This site poses a problem of mixed chemistry. Its surface is mostly helix, with a greasy patch around an exposed phenylalanine, but acids and bases stand close by on nearly every side. A binder has to cover the greasy part without burying a charge that has no partner, and each loop meets a different blend of the two.

The target is a DUF4262 domain-containing protein from Phyllobacteriaceae. The binder is a nanobody, numbered sequentially along the chain shown. Everything here, structures and binding effects alike, comes from computation rather than measurement, and any of it may be mistaken.

Target sequence: MTAPGRMREVAQNIDAFGQHLFQIFGQGTAPGFTYTIGNADRGLPELLLIGDFPSRIAAGLLNELGAKMREDGKPLATGLIDIGWSIPVKIRRTGPLARTRYTIQVNRYLGHDCYSVLQVMVCDENGRYPGDPGCDHRYDVDRP

Starting binder sequence: EVQLVESGGGLVQAGGSLRLSCVASGITLSSGALAWYRQPPGNERDWVATIVGSWKRYADSVKGRFTVSRDNAKNTLYLQMNSLEPEDTATYYCWDYTPKIWGQGTLVTVSS

In silico complex, binder last:
Amino acid sequence: MTAPGRMREVAQNIDAFGQHLFQIFGQGTAPGFTYTIGNADRGLPELLLIGDFPSRIAAGLLNELGAKMREDGKPLATGLIDIGWSIPVKIRRTGPLARTRYTIQVNRYLGHDCYSVLQVMVCDENGRYPGDPGCDHRYDVDRP
Amino acid sequence: EVQLVESGGGLVQAGGSLRLSCVASGITLSSGALAWYRQPPGNERDWVATIVGSWKRYADSVKGRFTVSRDNAKNTLYLQMNSLEPEDTATYYCWDYTPKIWGQGTLVTVSS
């Protein structure tokens, strides 16, 4: 898909689904990540999930969280939230590195970087989230 | 193998109703972001309706006439179409955002 065709797909998905998802697959020791485009058009944060999750899990999680946020008309609360899935997620406010290292296509879509990003974090098998002492290294992803 | 199979299309008079079904196999629809599109003869596919969890959205041309729904026990997506107009004539497709697959389509013809 050429760059103009990709932006058309992005716009079509935002129109139909309220957001578009970009998934970046991991390379070597750098894990993959998935993020949203389109929520900033509504004055809402974009969502970022870092980790090598199956595409349907990452997409399902971010699509449902995005839909909830748009239905409520406000950002997701930071901290633990239970959206009816088997494990709760933890929402974290990010700094500027989220926009410079991860959500690059949002910058291209908007033509600027004046938006916020919330990180969606998943716990390890012992309920520890990225940054918690003892979090399994496979789950202890970057926190931009 | 993941498949989406639409059914329920046919010939109907203007003002009539139809319910389209999209049955999924190889994938569970309950976690999906799902949509209906339609392709009028000689035209591009147009978005019709979307369902994500409990959130629903409709194209302006179908608001108040069409309803999207999902039956998770039957792994089936529905489109209830009421007050049909000749302009609704199209092949209707279901779409699952992940893994980005289309069904084969079902033809709806609305006669005046």

In the starting model, the binder's CDR3 brings W95 and Y97 to the target's F17 and pairs D96 with the target's R56. CDR2 reaches the target's D15 through R57 and lies along a helix near N63 and A67. CDR1 adds small contacts around F17 and R56. Each candidate below changes the incumbent, the best design so far, by one or two edits.

## Candidate 1: T98->E

Position 98 lies in CDR3, near the target's S55, R56 and A59. What happens when its small, neutral threonine becomes a negatively charged glutamate?

Prediction: the predicted effect is strongly positive, and E98 joins the incumbent. The contacts at this position look the same before and after: packing against S55, R56 and A59, plus a hydrogen bond from the binder's backbone to R56. Elsewhere, the binder's K100 loses its salt bridge with the target's E9. A likely reason for the gain is charge, since an acid now sits beside the basic R56.

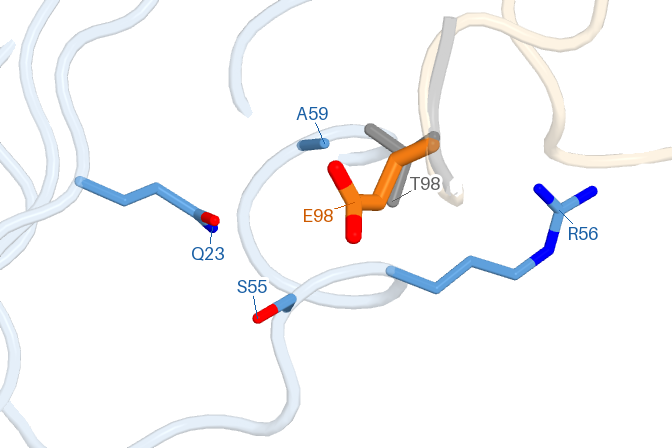
Close-up of T98->E, with the old side chain in gray, the new one in orange, and the target's Q23, S55, R56 and A59 in blue. In every panel, a dashed line is a polar contact in that particular model; the description keeps to bonds found in a majority of the models.

## Candidate 2: Y97->D

Next door in CDR3, Y97 is a large aromatic residue. How does the design fare with a short, charged aspartate there?

Prediction: the predicted effect is strongly negative, so the incumbent keeps Y97. The tyrosine packs on the target's N13, F17 and L21, and its side chain hydrogen-bonds to the backbone of L21. With D97, the model finds no placement it can trust. Aspartate probably offers too little greasy surface for F17 and L21, and brings a charge to a spot that has little use for it.

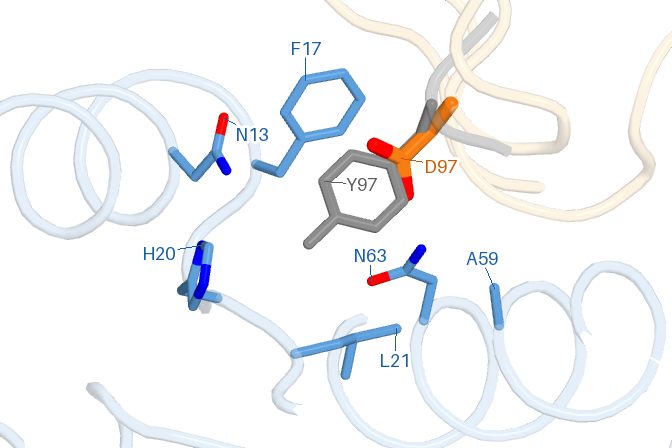
Close-up of Y97->D, laid onto the earlier design's pose, with the target's N13, F17, H20, L21, A59 and N63.

## Candidate 3: R57->G

R57 sits in CDR2, close to the target's D15. What does the interface do if this long, positive side chain is replaced by glycine, which has none?

Prediction: here the predicted effect is strongly negative, and R57 stays. In the incumbent, the arginine forms a salt bridge with D15 and a hydrogen bond to that residue's backbone. The glycine version has no dependable pose. The plain inference is that glycine can supply neither the charge nor the side-chain hydrogen bond.

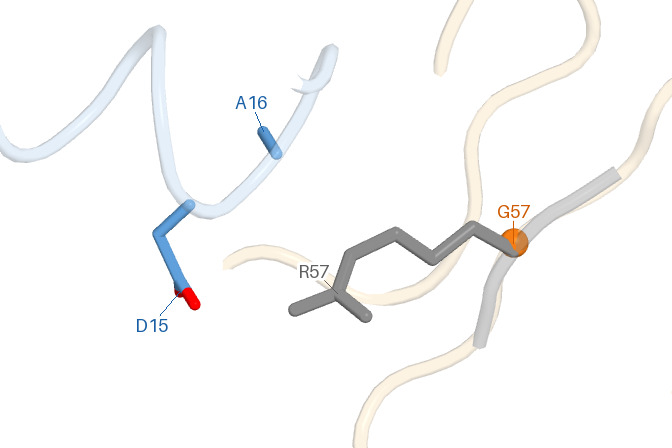
Close-up of R57->G, laid onto the earlier design's pose, with the target's D15 and A16.

## Candidate 4: D96->R and Y97->R

Two neighbors in CDR3 change together, an acid and an aromatic both becoming arginine. How does the target's surface receive two new positive charges?

Prediction: strongly negative is the predicted effect, and neither edit is kept. D96 had formed a salt bridge with the target's R56, while Y97 had covered N13, F17 and L21. The modelled complex is now too uncertain to read new contacts from. Setting an arginine against R56 should replace attraction with repulsion, though the pair of edits can't show how much each one costs.

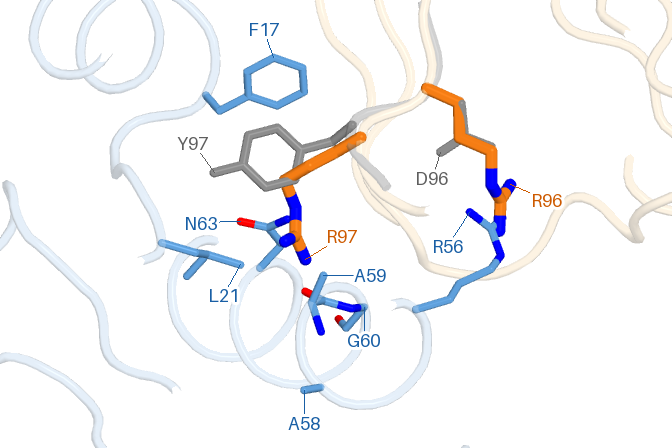
Close-up of Y97->R and D96->R, laid onto the earlier design's pose, with target residues including F17, L21, R56 and N63.

## Candidate 5: W55->Y

W55, in CDR2, lies over the target's F17 and A67. What changes when tryptophan gives way to tyrosine, a smaller aromatic with a hydroxyl group?

Prediction: the predicted effect is positive, and Y55 enters the incumbent. The new side chain lets go of F17, keeps A67 and adds contacts with K68 and E71. Nearby, R57 trades its salt bridge with D15 for a hydrogen bond to the backbone of A16. Tyrosine may suit this spot because it is aromatic yet partly polar, and its neighbors now include two charged residues.

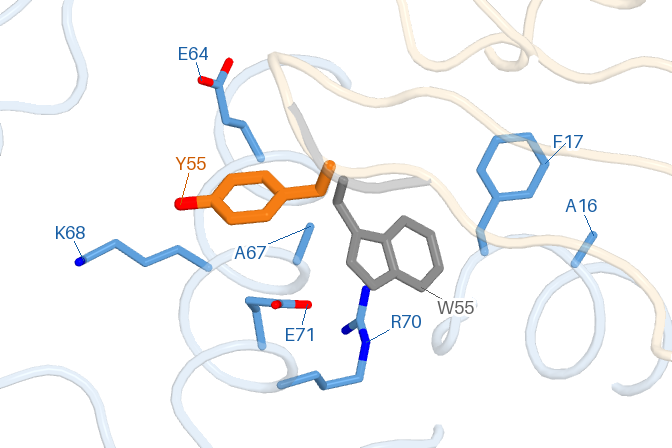
Close-up of W55->Y, with target residues including F17, A67, K68 and E71.

## Candidate 6: S31->G

S31 is a small polar residue in CDR1, beside the target's W85. Does it matter if its side chain is removed?

Prediction: the predicted effect is neutral, so the incumbent stays as it was, with S31. The serine packs on W85, and the glycine only grazes W85 and G60. That is a modest contact to give up, which may be why so little changes.

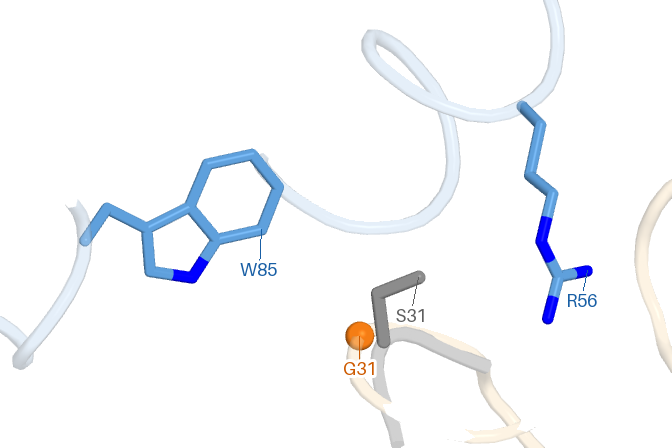
Close-up of S31->G, with the target's R56 and W85.

## Candidate 7: G32->Y and Y55->W

This candidate puts a bulky tyrosine into CDR1 at position 32 and returns position 55 in CDR2 to tryptophan. How do the two fare together?

Prediction: together they have a strongly negative predicted effect, and both are dropped. G32 had hardly met the target, with only a faint contact to R56, whereas Y55 had packed on A67, K68 and E71. The model gives no reliable pose for the pair. The added bulk at 32 may be hard to fit, but the two edits can't be told apart here.

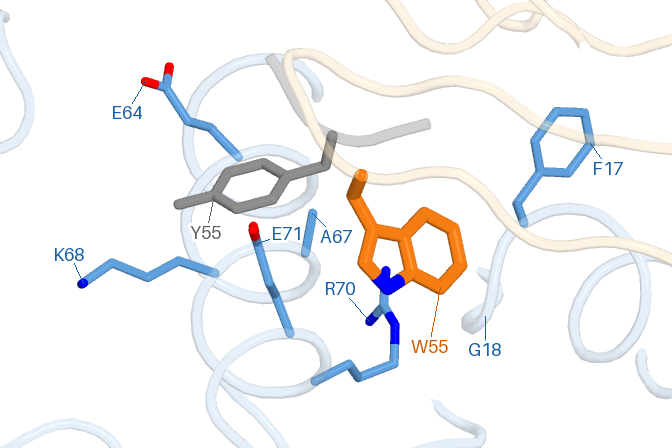
Close-up of Y55->W, with target residues including F17, A67, K68 and E71.

## Candidate 8: E98->M

Back at position 98, methionine is about as long as glutamate but carries no charge. What does that swap reveal?

Prediction: the predicted effect is negative, and E98 remains. M98 still packs on the target's S55, R56 and A59, and the backbone hydrogen bond to R56 survives. The salt bridge between K100 and E9 even returns, without rescuing the candidate. With the contacts so alike, the missing negative charge near R56 is the simplest explanation.

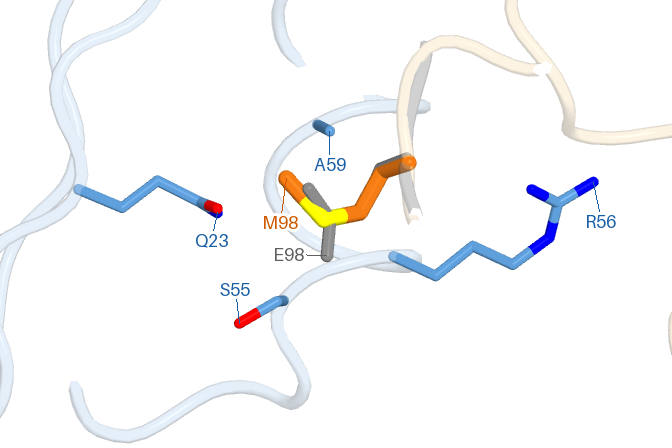
Close-up of E98->M, with the target's Q23, S55, R56 and A59.

## Candidate 9: L34->V and A35->L

Both residues belong to CDR1, near the target's F17. One edit trims a greasy side chain, while the other enlarges its neighbor. What is the combined result?

Prediction: the predicted effect is strongly negative, leaving L34 and A35 in place. L34 had made only marginal contact with F17, while A35 had packed on it directly. No trustworthy pose emerges for the edited pair. The larger leucine may crowd the space by F17, but the share of each edit is unknown.

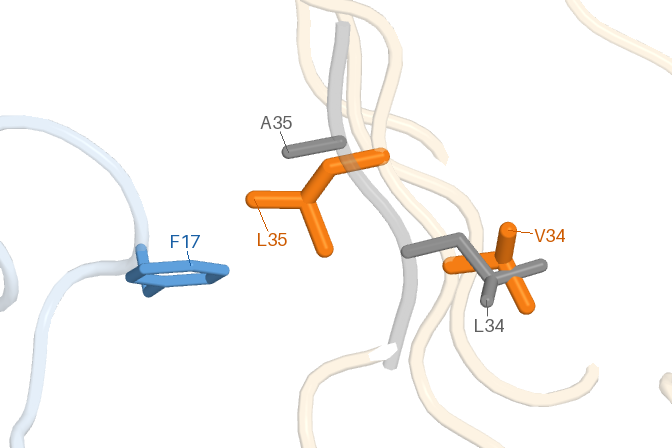
Close-up of A35->L and L34->V, with the target's F17.

## Candidate 10: T28->A and V52->T

T28 sits in CDR1 near the target's R56, and V52 in CDR2 near N63, E64 and A67. One edit removes a hydroxyl group and the other adds one, with little change in size. What follows?

Prediction: a positive predicted effect, and both edits are carried forward. A28 keeps the hydrogen bond to R56, which comes from the binder's backbone and so doesn't depend on the side chain. T52 packs on the same three residues as V52 did. Threonine's polarity may suit N63 and E64 better, but the contacts don't prove it, and the gain can't be assigned to either edit.

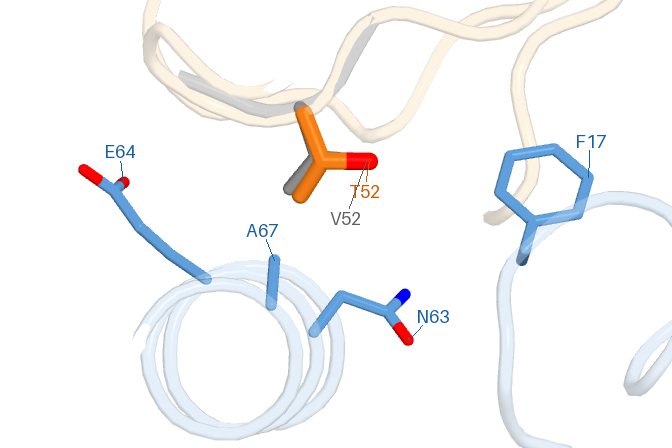
Close-up of V52->T, with the target's F17, N63, E64 and A67.

## Candidate 11: Y97->A

Alanine at position 97 is small and uncharged, so it tests the size of the tyrosine without adding a charge. How much does that size count for?

Prediction: the predicted effect is negative, and the incumbent keeps Y97. A97 still touches the target's F17 but loses N13, L21 and the hydrogen bond to the backbone of L21. T52 also loses its contact with E64, while K100 regains its salt bridge with E9. Lost aromatic surface is the likely cause.

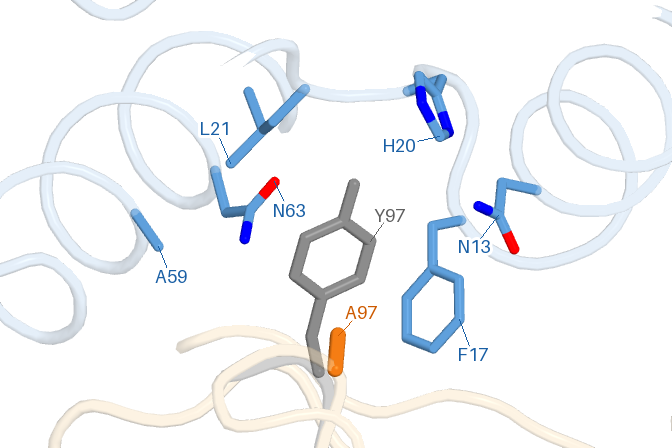
Close-up of Y97->A, with target residues including N13, F17 and L21.

## Candidate 12: T52->Y and R57->N

Two CDR2 positions change at once: a small residue becomes a large aromatic, and a long base becomes a short, neutral amide. Can the loop absorb both?

Prediction: the predicted effect is strongly negative, and neither edit stays. T52 had packed on N63, E64 and A67. R57 had hydrogen-bonded to the backbones of D15 and A16 and packed on A16 and F17. The new complex can't be placed with confidence. Excess bulk at 52 and lost reach and charge at 57 are both plausible causes, and this candidate doesn't separate them.

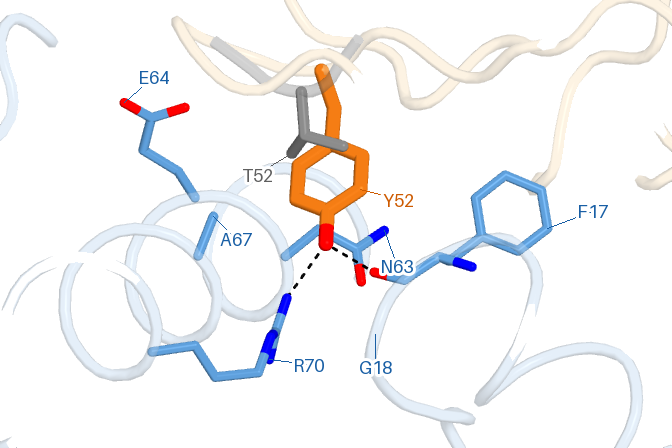
Close-up of T52->Y, with target residues including N63, E64 and A67.

## Candidate 13: D96->P

D96 sits in CDR3, across from the target's R56. What if proline, rigid and uncharged, takes its place?

Prediction: strongly negative again, as predicted effects go, so D96 stays. The aspartate's salt bridge with R56 is its one listed contact, and the proline version settles into no clear pose. Proline can't pair with a positive charge, which probably accounts for at least part of the loss.

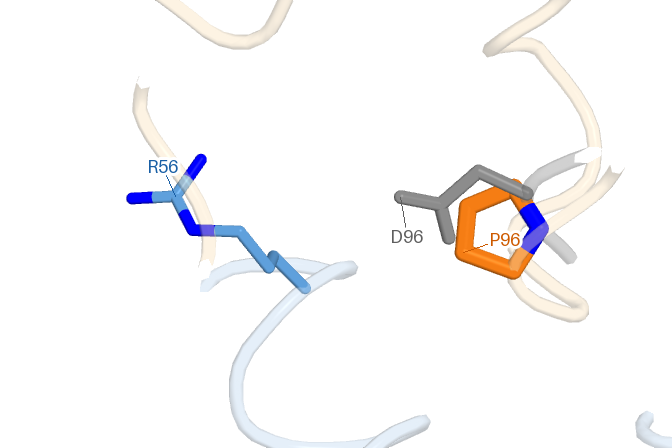
Close-up of D96->P, with the target's R56.

## Candidate 14: T52->H

Position 52 now receives histidine alone, a larger polar ring in place of threonine. How does it sit against the helix?

Prediction: the predicted effect is strongly negative, and T52 is retained. Threonine packs on N63, E64 and A67, whereas the histidine version yields no pose worth relying on. Since histidine is also polar, its greater size is the likelier problem.

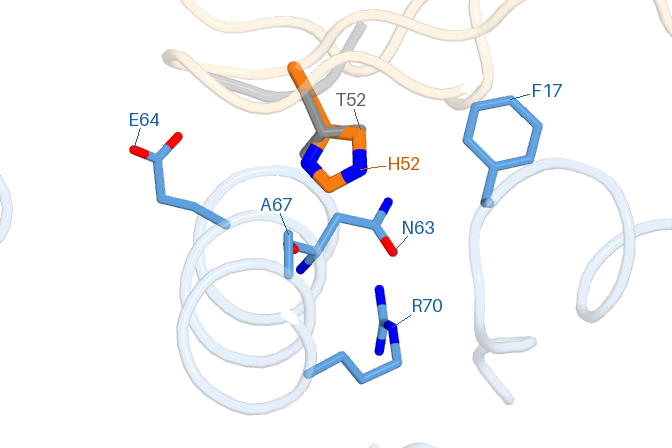
Close-up of T52->H, with target residues including N63, E64 and A67.

## Candidate 15: Y55->W and E98->N

Tryptophan comes back at 55, this time alongside asparagine at 98, which is polar but neutral. What does the pair do?

Prediction: the predicted effect is strongly negative, and the incumbent is unchanged. W55 packs on F17, A67, R70 and E71, losing K68. N98 keeps its side-chain hydrogen bond to S55 and the backbone one to R56. R57 regains its salt bridge with D15, but S31 loses a hydrogen bond to R56. The loss of negative charge at 98 may contribute, though neither edit can be blamed alone.

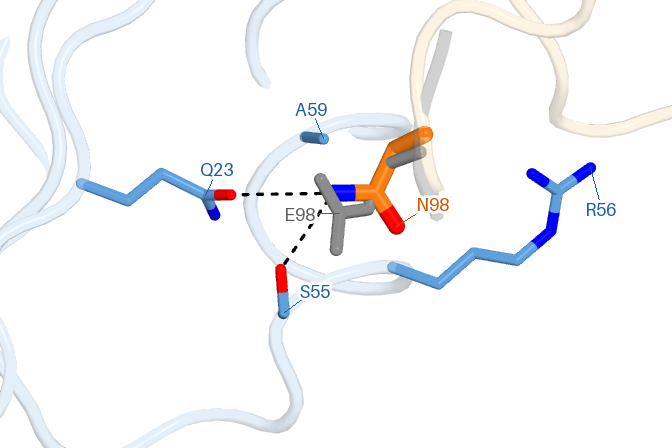
Close-up of E98->N, with the target's Q23, S55, R56 and A59.

## Candidate 16: T50->N

T50, in CDR2, touches the target's A16 and F17. Is asparagine, slightly larger and also polar, an equal substitute?

Prediction: the predicted effect is negative, so T50 stays. Both residues hydrogen-bond to the backbone of A16 and pack on F17. The listed contacts are identical and don't explain the loss.

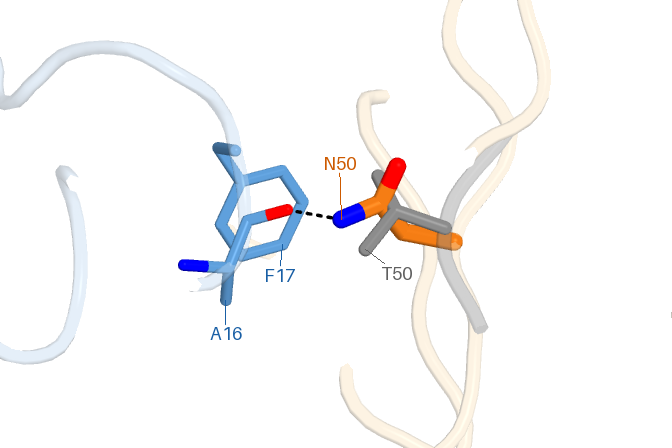
Close-up of T50->N, with the target's A16 and F17.

## Candidate 17: T52->K

Lysine at 52 would bring a positive charge near the target's E64. Does this long side chain find a place?

Prediction: the predicted effect is strongly negative, and T52 holds its position. Threonine's packing on N63, E64 and A67 gives way to a model without a clear pose. Any attraction to E64 evidently doesn't make up for the change, and lysine's length is a reasonable suspect.

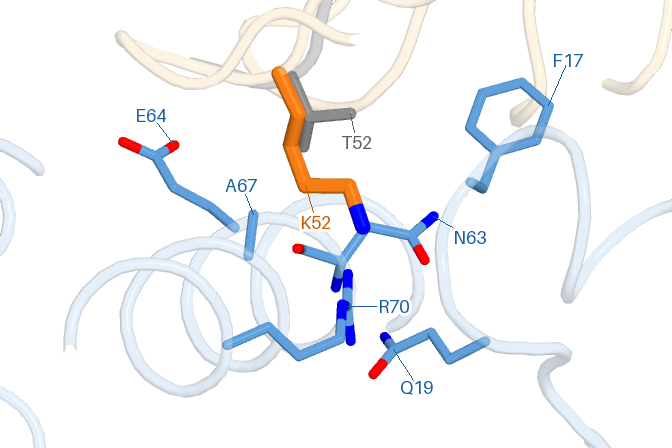
Close-up of T52->K, laid onto the earlier design's pose, with target residues including N63, E64 and A67.

## Candidate 18: Y97->D

Aspartate returns to position 97, now in an incumbent that also carries Y55, A28 and T52. Does the changed background alter the answer?

Prediction: the predicted effect is strongly negative, and Y97 stays. This time the pose can be read: D97 touches only F17, losing N13, L21 and the hydrogen bond to L21's backbone. T52 also loses E64. A small charged residue seems a poor replacement for a broad aromatic one here.

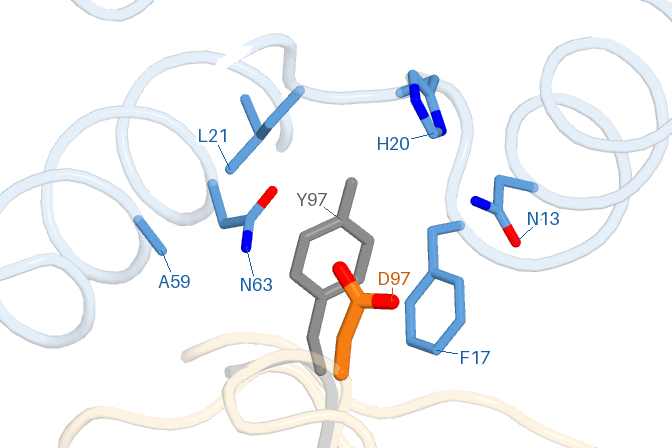
Close-up of Y97->D, with target residues including N13, F17 and L21.

## The final design

The best design is the incumbent left by candidate 10, which carries T28->A, V52->T, W55->Y and T98->E. Against the starting design, its overall predicted effect is strongly positive.

Final binder sequence: EVQLVESGGGLVQAGGSLRLSCVASGIALSSGALAWYRQPPGNERDWVATITGSYKRYADSVKGRFTVSRDNAKNTLYLQMNSLEPEDTATYYCWDYEPKIWGQGTLVTVSS

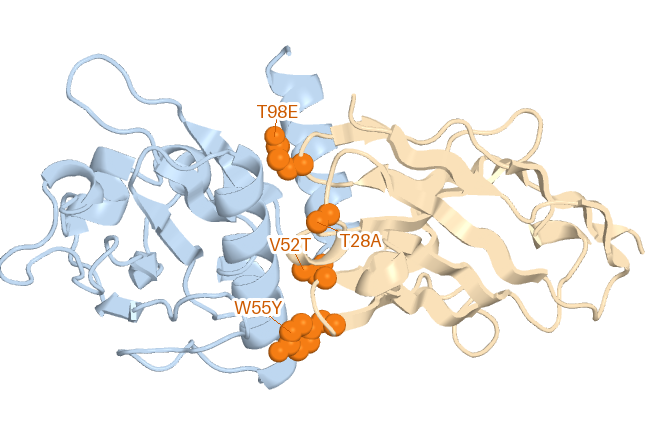
The whole final complex, with the target in pale blue, the binder in pale orange, and the side chains that differ from the start as orange spheres.

## What this target wants from a binder

The predictions favor a broad aromatic residue at 97, facing the target's F17 and L21. Tyrosine beats alanine, and it beats aspartate in two backgrounds.

Around the target's R56, they favor negative charge. Glutamate at 98 outdoes threonine and methionine, and asparagine fails too, though in company with another edit. Aspartate at 96 outdoes proline, and arginine there fails alongside a second change. The salt bridge between K100 and E9 is a poor guide, since it comes and goes without tracking the predicted gains.

Position 57 calls for a long, positive side chain that reaches D15 and A16. Glycine fails there alone, and asparagine fails in a pair. At 52, near N63, E64 and A67, small is favored: histidine and lysine both fail alone, as does tyrosine in a pair. Threonine's edge over valine is less certain, because it arrived together with T28->A.

At 55, tyrosine is favored over tryptophan beside A67, K68 and E71, and both returns to tryptophan fail in combination with other edits. Threonine is preferred at 50, for reasons the contacts don't show, while position 31 tolerates glycine. Extra bulk at 32 or 35 looks risky, but neither was tested alone.